Biochemist: A lone phenylalanine sits among the leucines and arginines of a helical site on armadillo repeat-containing protein 8. That is the target for our 66-residue minibinder.

Target: MACVLEAPLRMSVLSEVTASSRHYVDRLFDPDPQKVLQGVIDMKNAVIGNNKQKANLIVLGAVPRLLYLLQQETSSTELRTECAVVLGSLAMGTENNVKSLLDCHIIPALLQGLLSPDLKFIEACLRCLRTIFTSPVTPEELLYTVR

Starting binder: EEDVEELKEEALAYAGDEESGDDVVIVMKLIKGWDEDIKQRVLERVKAVLKLMRREDEEDEEEEEQ

Predicted complex (target, then binder):
């Protein structure tokens, strides 16, 4: 009965991955701002080299929440910067990720970030913009190219 | 509608190289409708940040060459 023994193990691994993605998104909604900040930092590290994790986080609604945190005046500069870094990592994933980011209106949010006095935050926003505009799915009319 | 060759020349002067100039063109197009004072402040900060980004990229290349 090898299938029975391996089936529980496989389900446990899949459940752990799904729970991990949901756990990261849930932390973005913590009422304690220090836990939110740590949650974004942990999310940043969890997506490195992990396109499945990036896709799971997007499906679970991470992008609208990260953009909300990035735009809130009550968010610390560190939190806003970490959100921009995570969003940039998501943009480096698949082309579907870029499309999802565009559908959530990321570009106006990143432009607003360029008004910040904090150069590290501006850098995170610029790197994210660069990734988005080098993607083939990004509409060229947003970047009007002259002949 | 504006002369894009002039925009690219201005972006190159801000950035100092063609790759950084592409980043400046992106920003210039996206903030085109903003007040001039705000655009100048943003572009000065973007120039400073692109300089930092270029330095970071050069340091990575030097490590690879050993």
């Amino acid at each position: 009965m090898a299938c029975v023994l391996e089936a529980p193990l496989r389900m446990s691994v899949l459940s752990e991955v799904t729970a991990s993605s949901r756990h990261y998104v849930d932390r973005l909604f913590d009422p304690d701002p220090q836990k939110v900040l740590q949650g974004v930092i942990d999310m940043k590290n969890a997506v490195i080299g992990n396109n499945k994790q990036k896709a799971n986080l997007i499906v679970l609604g991470a992008v609208p929440r990260l953009l909300y945190l990035l735009q809130q005046e009550t968010s610390s500069t560190e939190l806003r910067t970490e959100c921009a870094v995570v969003l940039g990592s998501l943009a480096m994933g698949t082309e579907n990720n870029v499309k999802s980011l565009l559908d959530c209106h990321i570009i106006p949010a990143l432009l607003q970030g360029l008004l910040s006095p904090d150069l590290k935050f501006i850098e995170a926003c610029l790197r994210c913009l660069r990734t988005i505009f080098t993607s083939p799915v990004t509409p060229e009319e947003l970047l009007y190219t002259v002949r | 509608e504006e002369d894009v060759e002039e925009l690219k020349e201005e972006a190159l002067a801000y950035a100092g190289d063609e790759e950084s100039g592409d980043d400046v063109v992106i920003v210039m197009k996206l903030i085109k409708g903003w007040d001039e004072d705000i655009k100048q402040r943003v572009l000065e900060r973007v120039k400073a940040v692109l300089k930092l980004m270029r330095r970071e990229d050069e340091e990575d290349e030097e490590e690879e060459e050993q």

How do they meet?

Structural biologist: Every structure and binding change here is computed by a model, not measured. The binder's second and third helices cover the target's Leu111, Leu114, Leu126 and Phe133, with salt bridges to Arg127 and Arg130. Mutations are always in the binder, and every residue numbered above 100 is the target's.

Biochemist: Would you expect K29W with E56K to destabilise the starting complex?

Structural biologist: Yes, it is likely destabilised. Lys29 lies against the target's Leu143 and Tyr144, whereas tryptophan moves to Leu142 and hydrogen-bonds to its backbone. Lys56 pairs with Glu123 but gives up Glu56's salt bridge to Arg127. Either exchange could be the costly one.

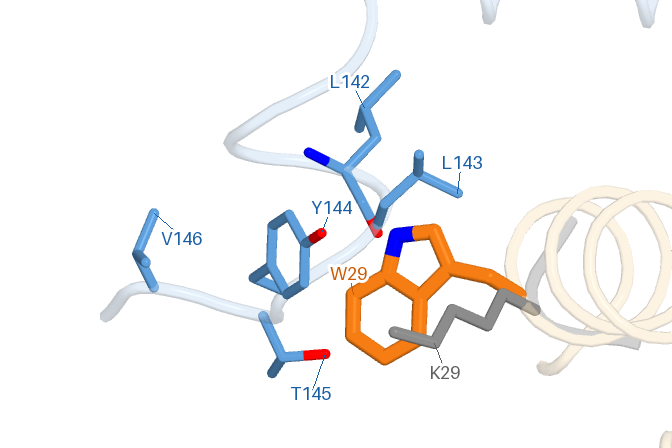
K29W near the target's Leu142, Leu143 and Tyr144, with the old side chain gray, the new one orange and target residues blue. Only one of the repeated predictions is pictured each time, with dashes for its possible hydrogen bonds; the text counts only contacts that most of the models share.

Biochemist: What is your best estimate for V27L with R45F: does it strengthen, weaken or preserve binding?

Structural biologist: Weakens it greatly, by this estimate. The mutant cannot be placed reliably, so its contacts are unknown. Val27 normally rests on Leu114, and Arg45 hydrogen-bonds to the backbone of Leu115 and Ser116, which a phenylalanine side chain cannot do.

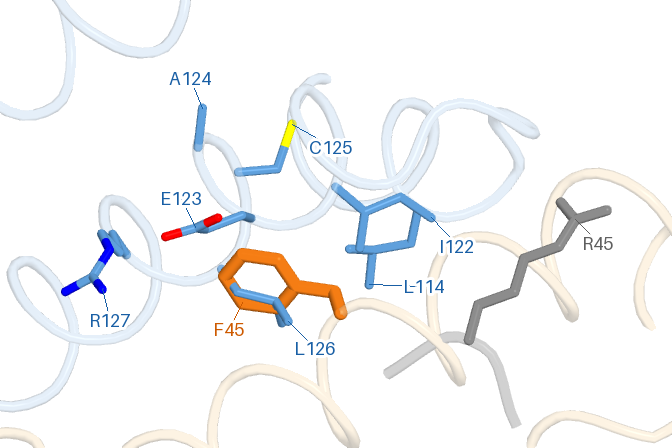
R45F laid onto the earlier design's pose, near the target's Leu114 and Ile122.

Biochemist: Does the I31V, E56L mutant bind less or more avidly than the running best?

Structural biologist: Less avidly, the model predicts, and its position is uncertain. Ile31 only grazes Leu111, while leucine at 56 has no charge to offer Arg127, which may be the larger loss.

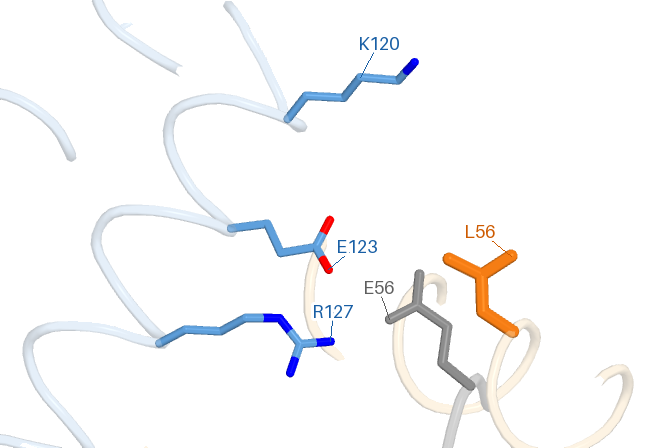
E56L with the target's Lys120, Glu123 and Arg127.

Biochemist: Should K8R with E56G destabilise the complex?

Structural biologist: Yes, it likely does, again without a dependable arrangement. Lys8, in the first helix, has no regular target contact. That points tentatively to Gly56, which removes the salt bridge and tends to loosen helices.

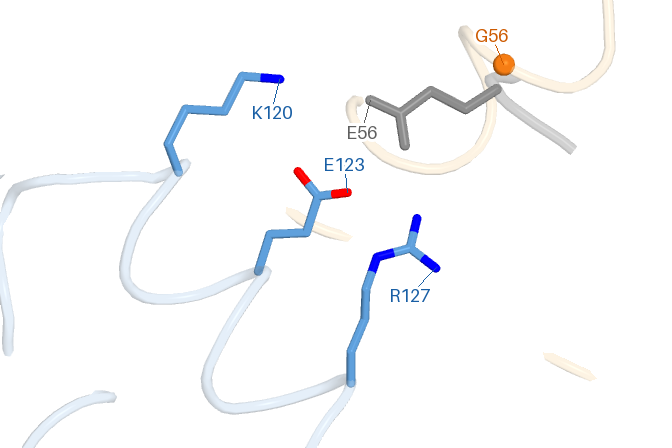
E56G with the target's Lys120, Glu123 and Arg127.

Biochemist: How would you estimate the effect of E19K with L52M?

Structural biologist: Binding strengthens, by this estimate, and this becomes the running best. Position 19 stays off the target. In the third helix, Met52 reaches Leu119, which Leu52 does not, and Met53 gains Leu126. Methionine's flexible reach plausibly extends the hydrophobic contact, though Lys19 may contribute indirectly.

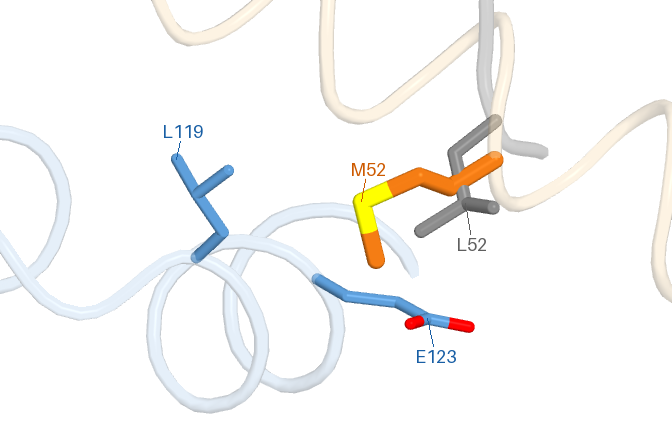
L52M beside the target's Leu119 and Glu123.

Biochemist: On that background, is V42I with E56L a less or more avid binder?

Structural biologist: Far less avid, as predicted. Ile42 adds Leu115 to valine's contact with Leu114, but the binder's Trp34 loses Leu115 and Met53 loses Leu126. Leu56 leaves the target, and Asp57's salt bridge to Arg127 goes too. Each replacement of Glu56 so far accompanies a decline, suggesting its charge matters.

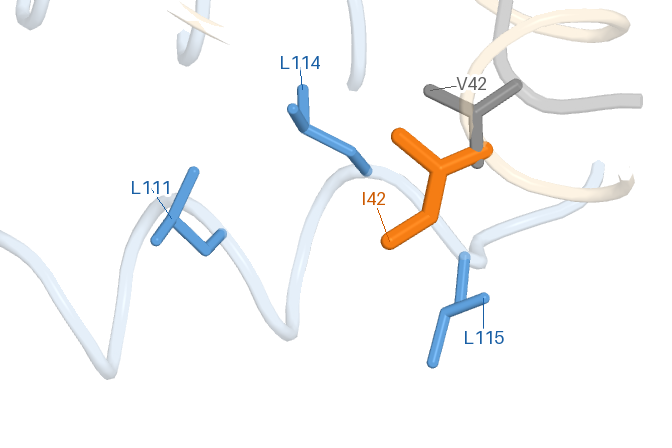
V42I among the target's Leu111, Leu114 and Leu115.

Biochemist: Do you expect W34I with M53K to make the complex less stable?

Structural biologist: Yes, likely much less. In the binder's loop, Ile34 loses tryptophan's contacts with Leu111 and Leu115. Met53 spans Glu123, Leu126 and Arg127; lysine keeps only Glu123 and brings positive charge near Arg127. Both Glu56 and Asp57 lose that arginine, perhaps because of the competing charge.

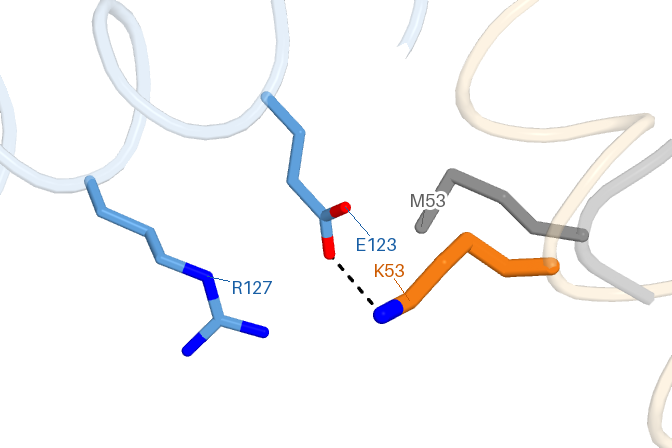
M53K near the target's Glu123 and Arg127, with the old binder laid onto the new pose.

Biochemist: Does K29R with I38L strengthen, weaken or preserve binding, by your estimate?

Structural biologist: Weakens it, by this estimate. Lys29 lies along Leu143 and Tyr144 and here hydrogen-bonds to the tyrosine; arginine merely brushes them. Position 38 skims Leu115 either way. So the fit of lysine may matter beyond its charge.

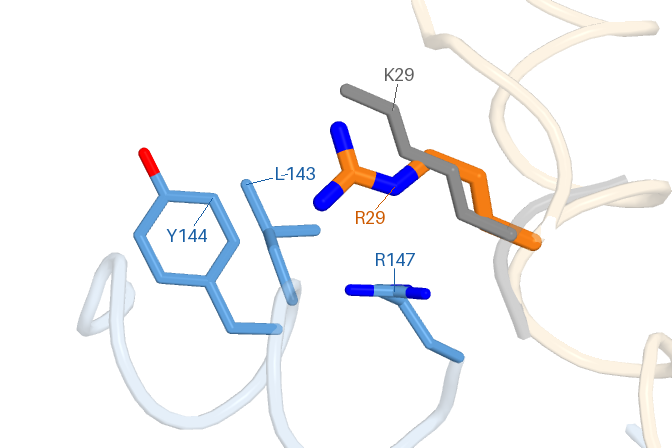
K29R beside the target's Leu143, Tyr144 and Arg147.

Biochemist: How avidly does V27T with M53K bind, compared with the running best?

Structural biologist: Much less avidly, in the model. Threonine is valine's size but polar, and it hardly meets Leu114. Lys53 again sits near Arg127, and both salt bridges to that arginine vanish. New contacts from Ala48 to Leu119 and Met52 to Lys120 apparently cannot compensate.

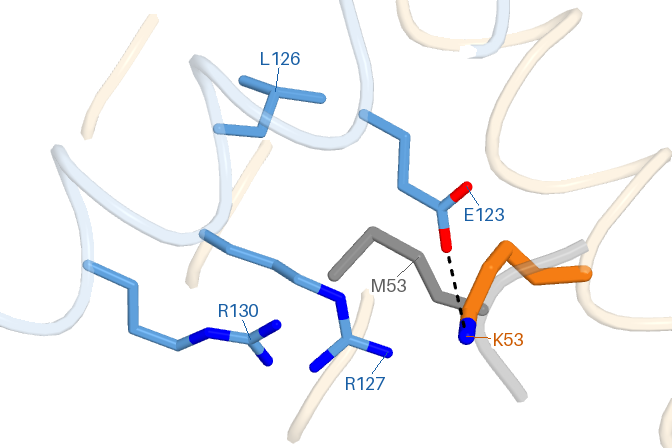
M53K with the target's Glu123, Leu126, Arg127 and Arg130.

Biochemist: Would L30K with M52F destabilise the complex?

Structural biologist: Yes, likely severely, and no trustworthy placement emerges. Leu30 nestles among Leu111, Phe133 and Leu143, where burying a charge should be expensive. Phe52 also puts a rigid ring in place of the methionine on Leu119, so the blame cannot be divided.

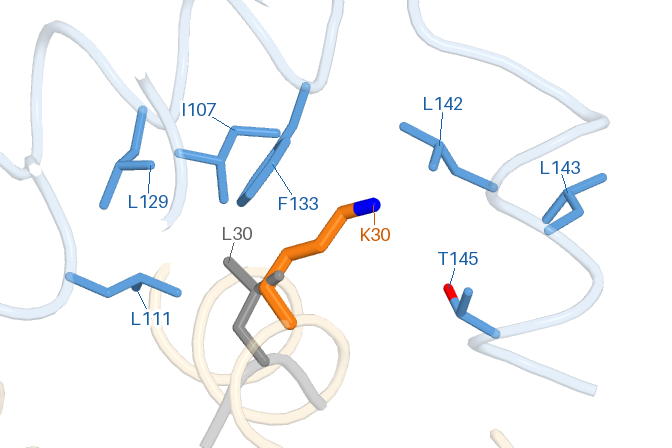
L30K among the target's Ile107, Leu111, Leu129, Phe133 and Leu143.

Biochemist: What is your estimate for I26V with D57F?

Structural biologist: It weakens binding sharply, by this estimate. Val26 still meets Phe133, with one carbon fewer. Phe57 abandons aspartate's salt bridge to Arg127 and finds no substitute, while Met53 slips off Leu126. A thinner hydrophobic contact and a lost charge pair could both count.

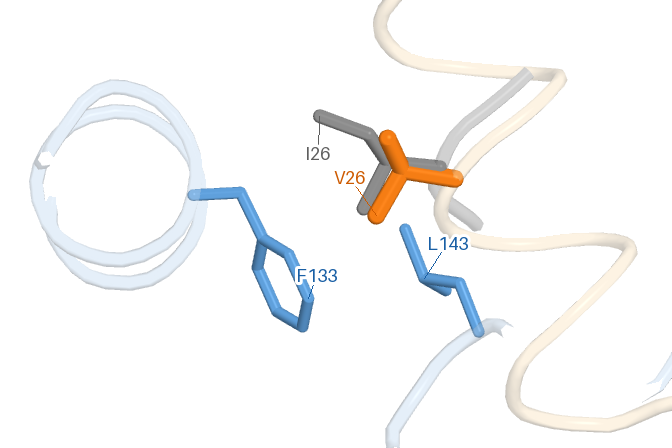
I26V beside the target's Phe133 and Leu143.

Biochemist: And is I26V with I31Y less or more avid than the running best?

Structural biologist: Far less avid, by prediction. Val26 keeps Phe133, but Tyr31 loses isoleucine's slight touch on Leu111, the binder shifts, and Val27 leaves Leu114. The bulky ring may unseat the second helix, though the valine common to both these mutants is also suspect.

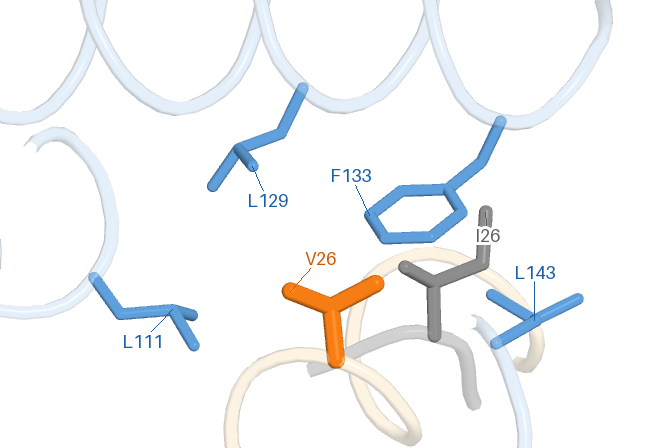
I26V with the target's Leu111, Leu129, Phe133 and Leu143.

Biochemist: Would you expect D23E with L50F to cost stability?

Structural biologist: Yes, the complex is likely destabilised. The longer Glu23 leans on Leu126 and Arg130 without forming aspartate's salt bridge to Arg130. Phe50 loses leucine's marginal contact with the same pair. Met53 and Glu56 also let go of Arg127, so keeping a charge seems insufficient if the geometry changes.

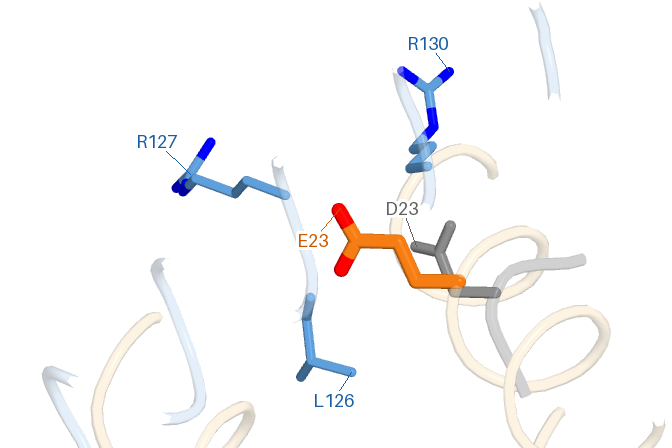
D23E near the target's Leu126, Arg127 and Arg130.

Biochemist: Your best estimate for G16P with R45N: stronger, weaker or unchanged?

Structural biologist: Stronger, by this estimate, so both mutations join the running best. Asn45 keeps arginine's contact with Ile122 but hydrogen-bonds to the backbone of Leu114 instead of Leu115 and Ser116. Ile31 settles onto Leu111, Ile38 onto Leu115, and Ser20 bonds to Arg130, although Trp34 and Met53 lose some contacts. The shorter side chain may seat the helix better, and Pro16, away from the target, may stiffen its loop.

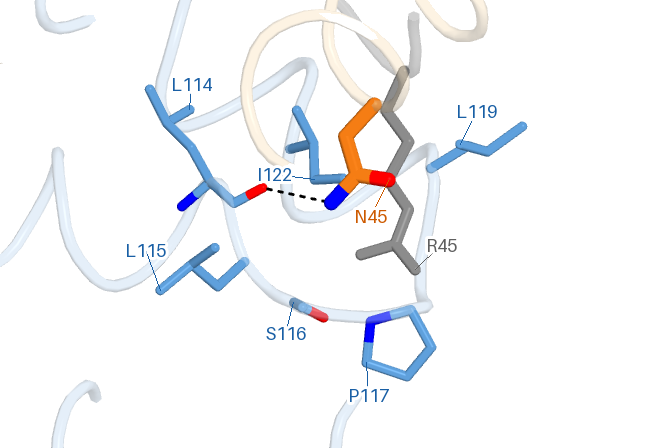
R45N beside the target's Leu114, Leu115, Ser116 and Ile122.

Biochemist: Does R41E with N45L bind less or more avidly than that design?

Structural biologist: Far less avidly, the model suggests, and it cannot settle on a binding position. Glutamate shortens and reverses the charge of a side chain resting on Leu115. Leucine is about asparagine's size but, like phenylalanine earlier, offers the target's backbone no hydrogen bond. Position 45 seems to need a donor.

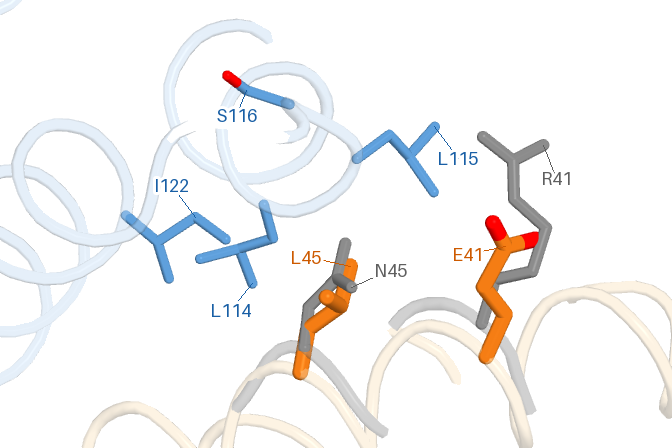
N45L and R41E near the target's Leu114, Leu115, Ser116 and Ile122.

Biochemist: Is R41Y with V49W likely to destabilise the complex?

Structural biologist: No, stability likely stays about the same, and the running best stands. Tyr41 keeps Leu115 and adds a hydrogen bond to its backbone. Trp49 retains Ile122, Glu123 and Leu126 but loses Leu119. Asn45 gains a bond to Ser116, while Ser20 and Lys29 lose theirs, so gains and losses may cancel.

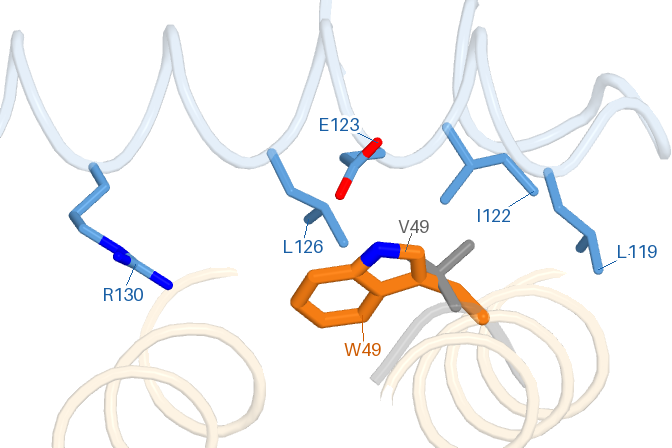
V49W among the target's Leu119, Ile122, Glu123 and Leu126.

Biochemist: Could you estimate what S20Y with W34K does to binding?

Structural biologist: Strengthens it, by this estimate, giving a new running best. The local contacts don't explain it: Tyr20 loses serine's hydrogen bond to Arg130, and Lys34 scarcely reaches Leu111, where tryptophan rests. Farther off, Met53, Glu56 and Asp57 all regain Arg127, which may be the benefit. Trp34 is evidently replaceable in this design.

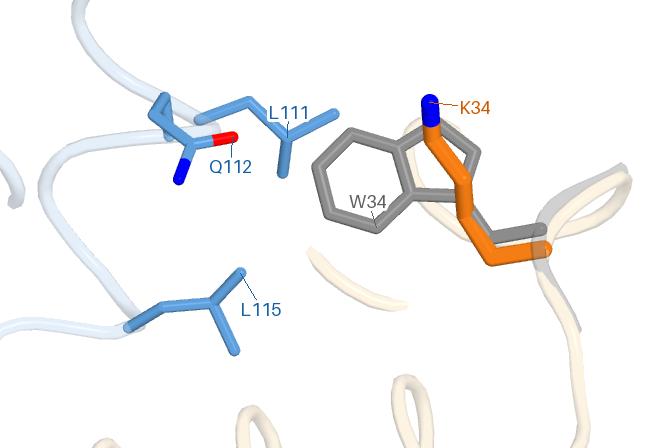
W34K near the target's Leu111, Gln112 and Leu115.

Biochemist: Is the I38L, M53K mutant less or more avid than the running best?

Structural biologist: Much less avid, as modelled. Leu38 loosens isoleucine's contact with Leu115. Lys53 forms a salt bridge with Glu123, yet loses Leu126 and sits close to Arg127, which Glu56 and Asp57 again release. That loss recurs with M53K whatever its partner, implicating the lysine, although it never appears alone.

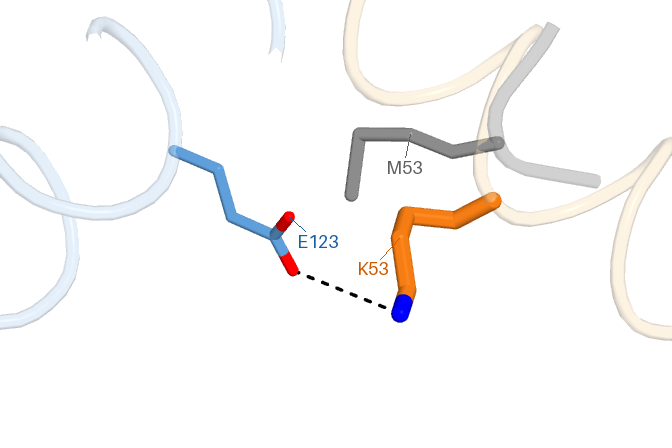
M53K beside the target's Glu123, with the old binder laid onto the new pose.

Biochemist: Which design is best overall?

Structural biologist: The one carrying G16P, E19K, S20Y, W34K, R45N and L52M. Its predicted binding is far better than the starting binder's, and its interface is modelled with confidence.

Final binder: EEDVEELKEEALAYAPDEKYGDDVVIVMKLIKGKDEDIKQRVLENVKAVLKMMRREDEEDEEEEEQ

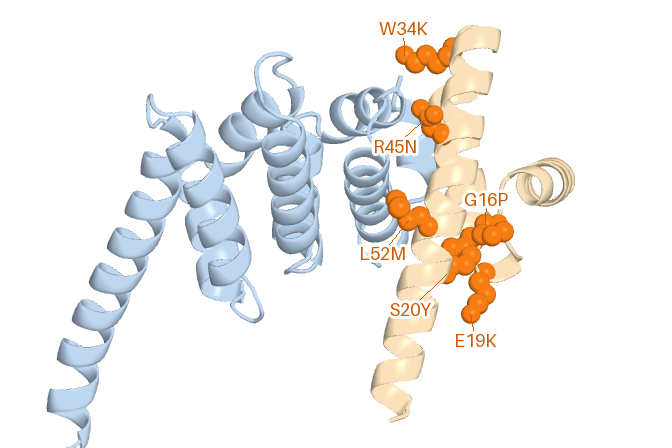
The whole final complex, with the target pale blue, the binder pale orange and side chains that differ from the start as orange spheres.

Biochemist: So what does this target want from a binder?

Structural biologist: The predictions favor an aliphatic face with polar residues placed precisely around it. On the binder's second helix, Ile26 and Leu30 cover Phe133, Leu30 and Ile31 meet Leu111, and Val27 meets Leu114. On the third, Ile38 and Val42 cover Leu115, Val46 and Val49 cover Leu126, and flexible methionines at 52 and 53 reach Leu119 and Arg127.

Around that face, they favor a small hydrogen-bond donor at 45 for the target's backbone, lysine at 29 along Leu143, aspartate at 23 for Arg130, and acids at 56 and 57 for Arg127. Aromatics at 41 and 49 appear tolerated together.

They disfavor positive charge at 53, charged or polar residues at 30 and 27, hydrophobic residues at 45, shortening Ile26 and removing the acids. Since the mutations come in pairs, each single-position preference remains an inference.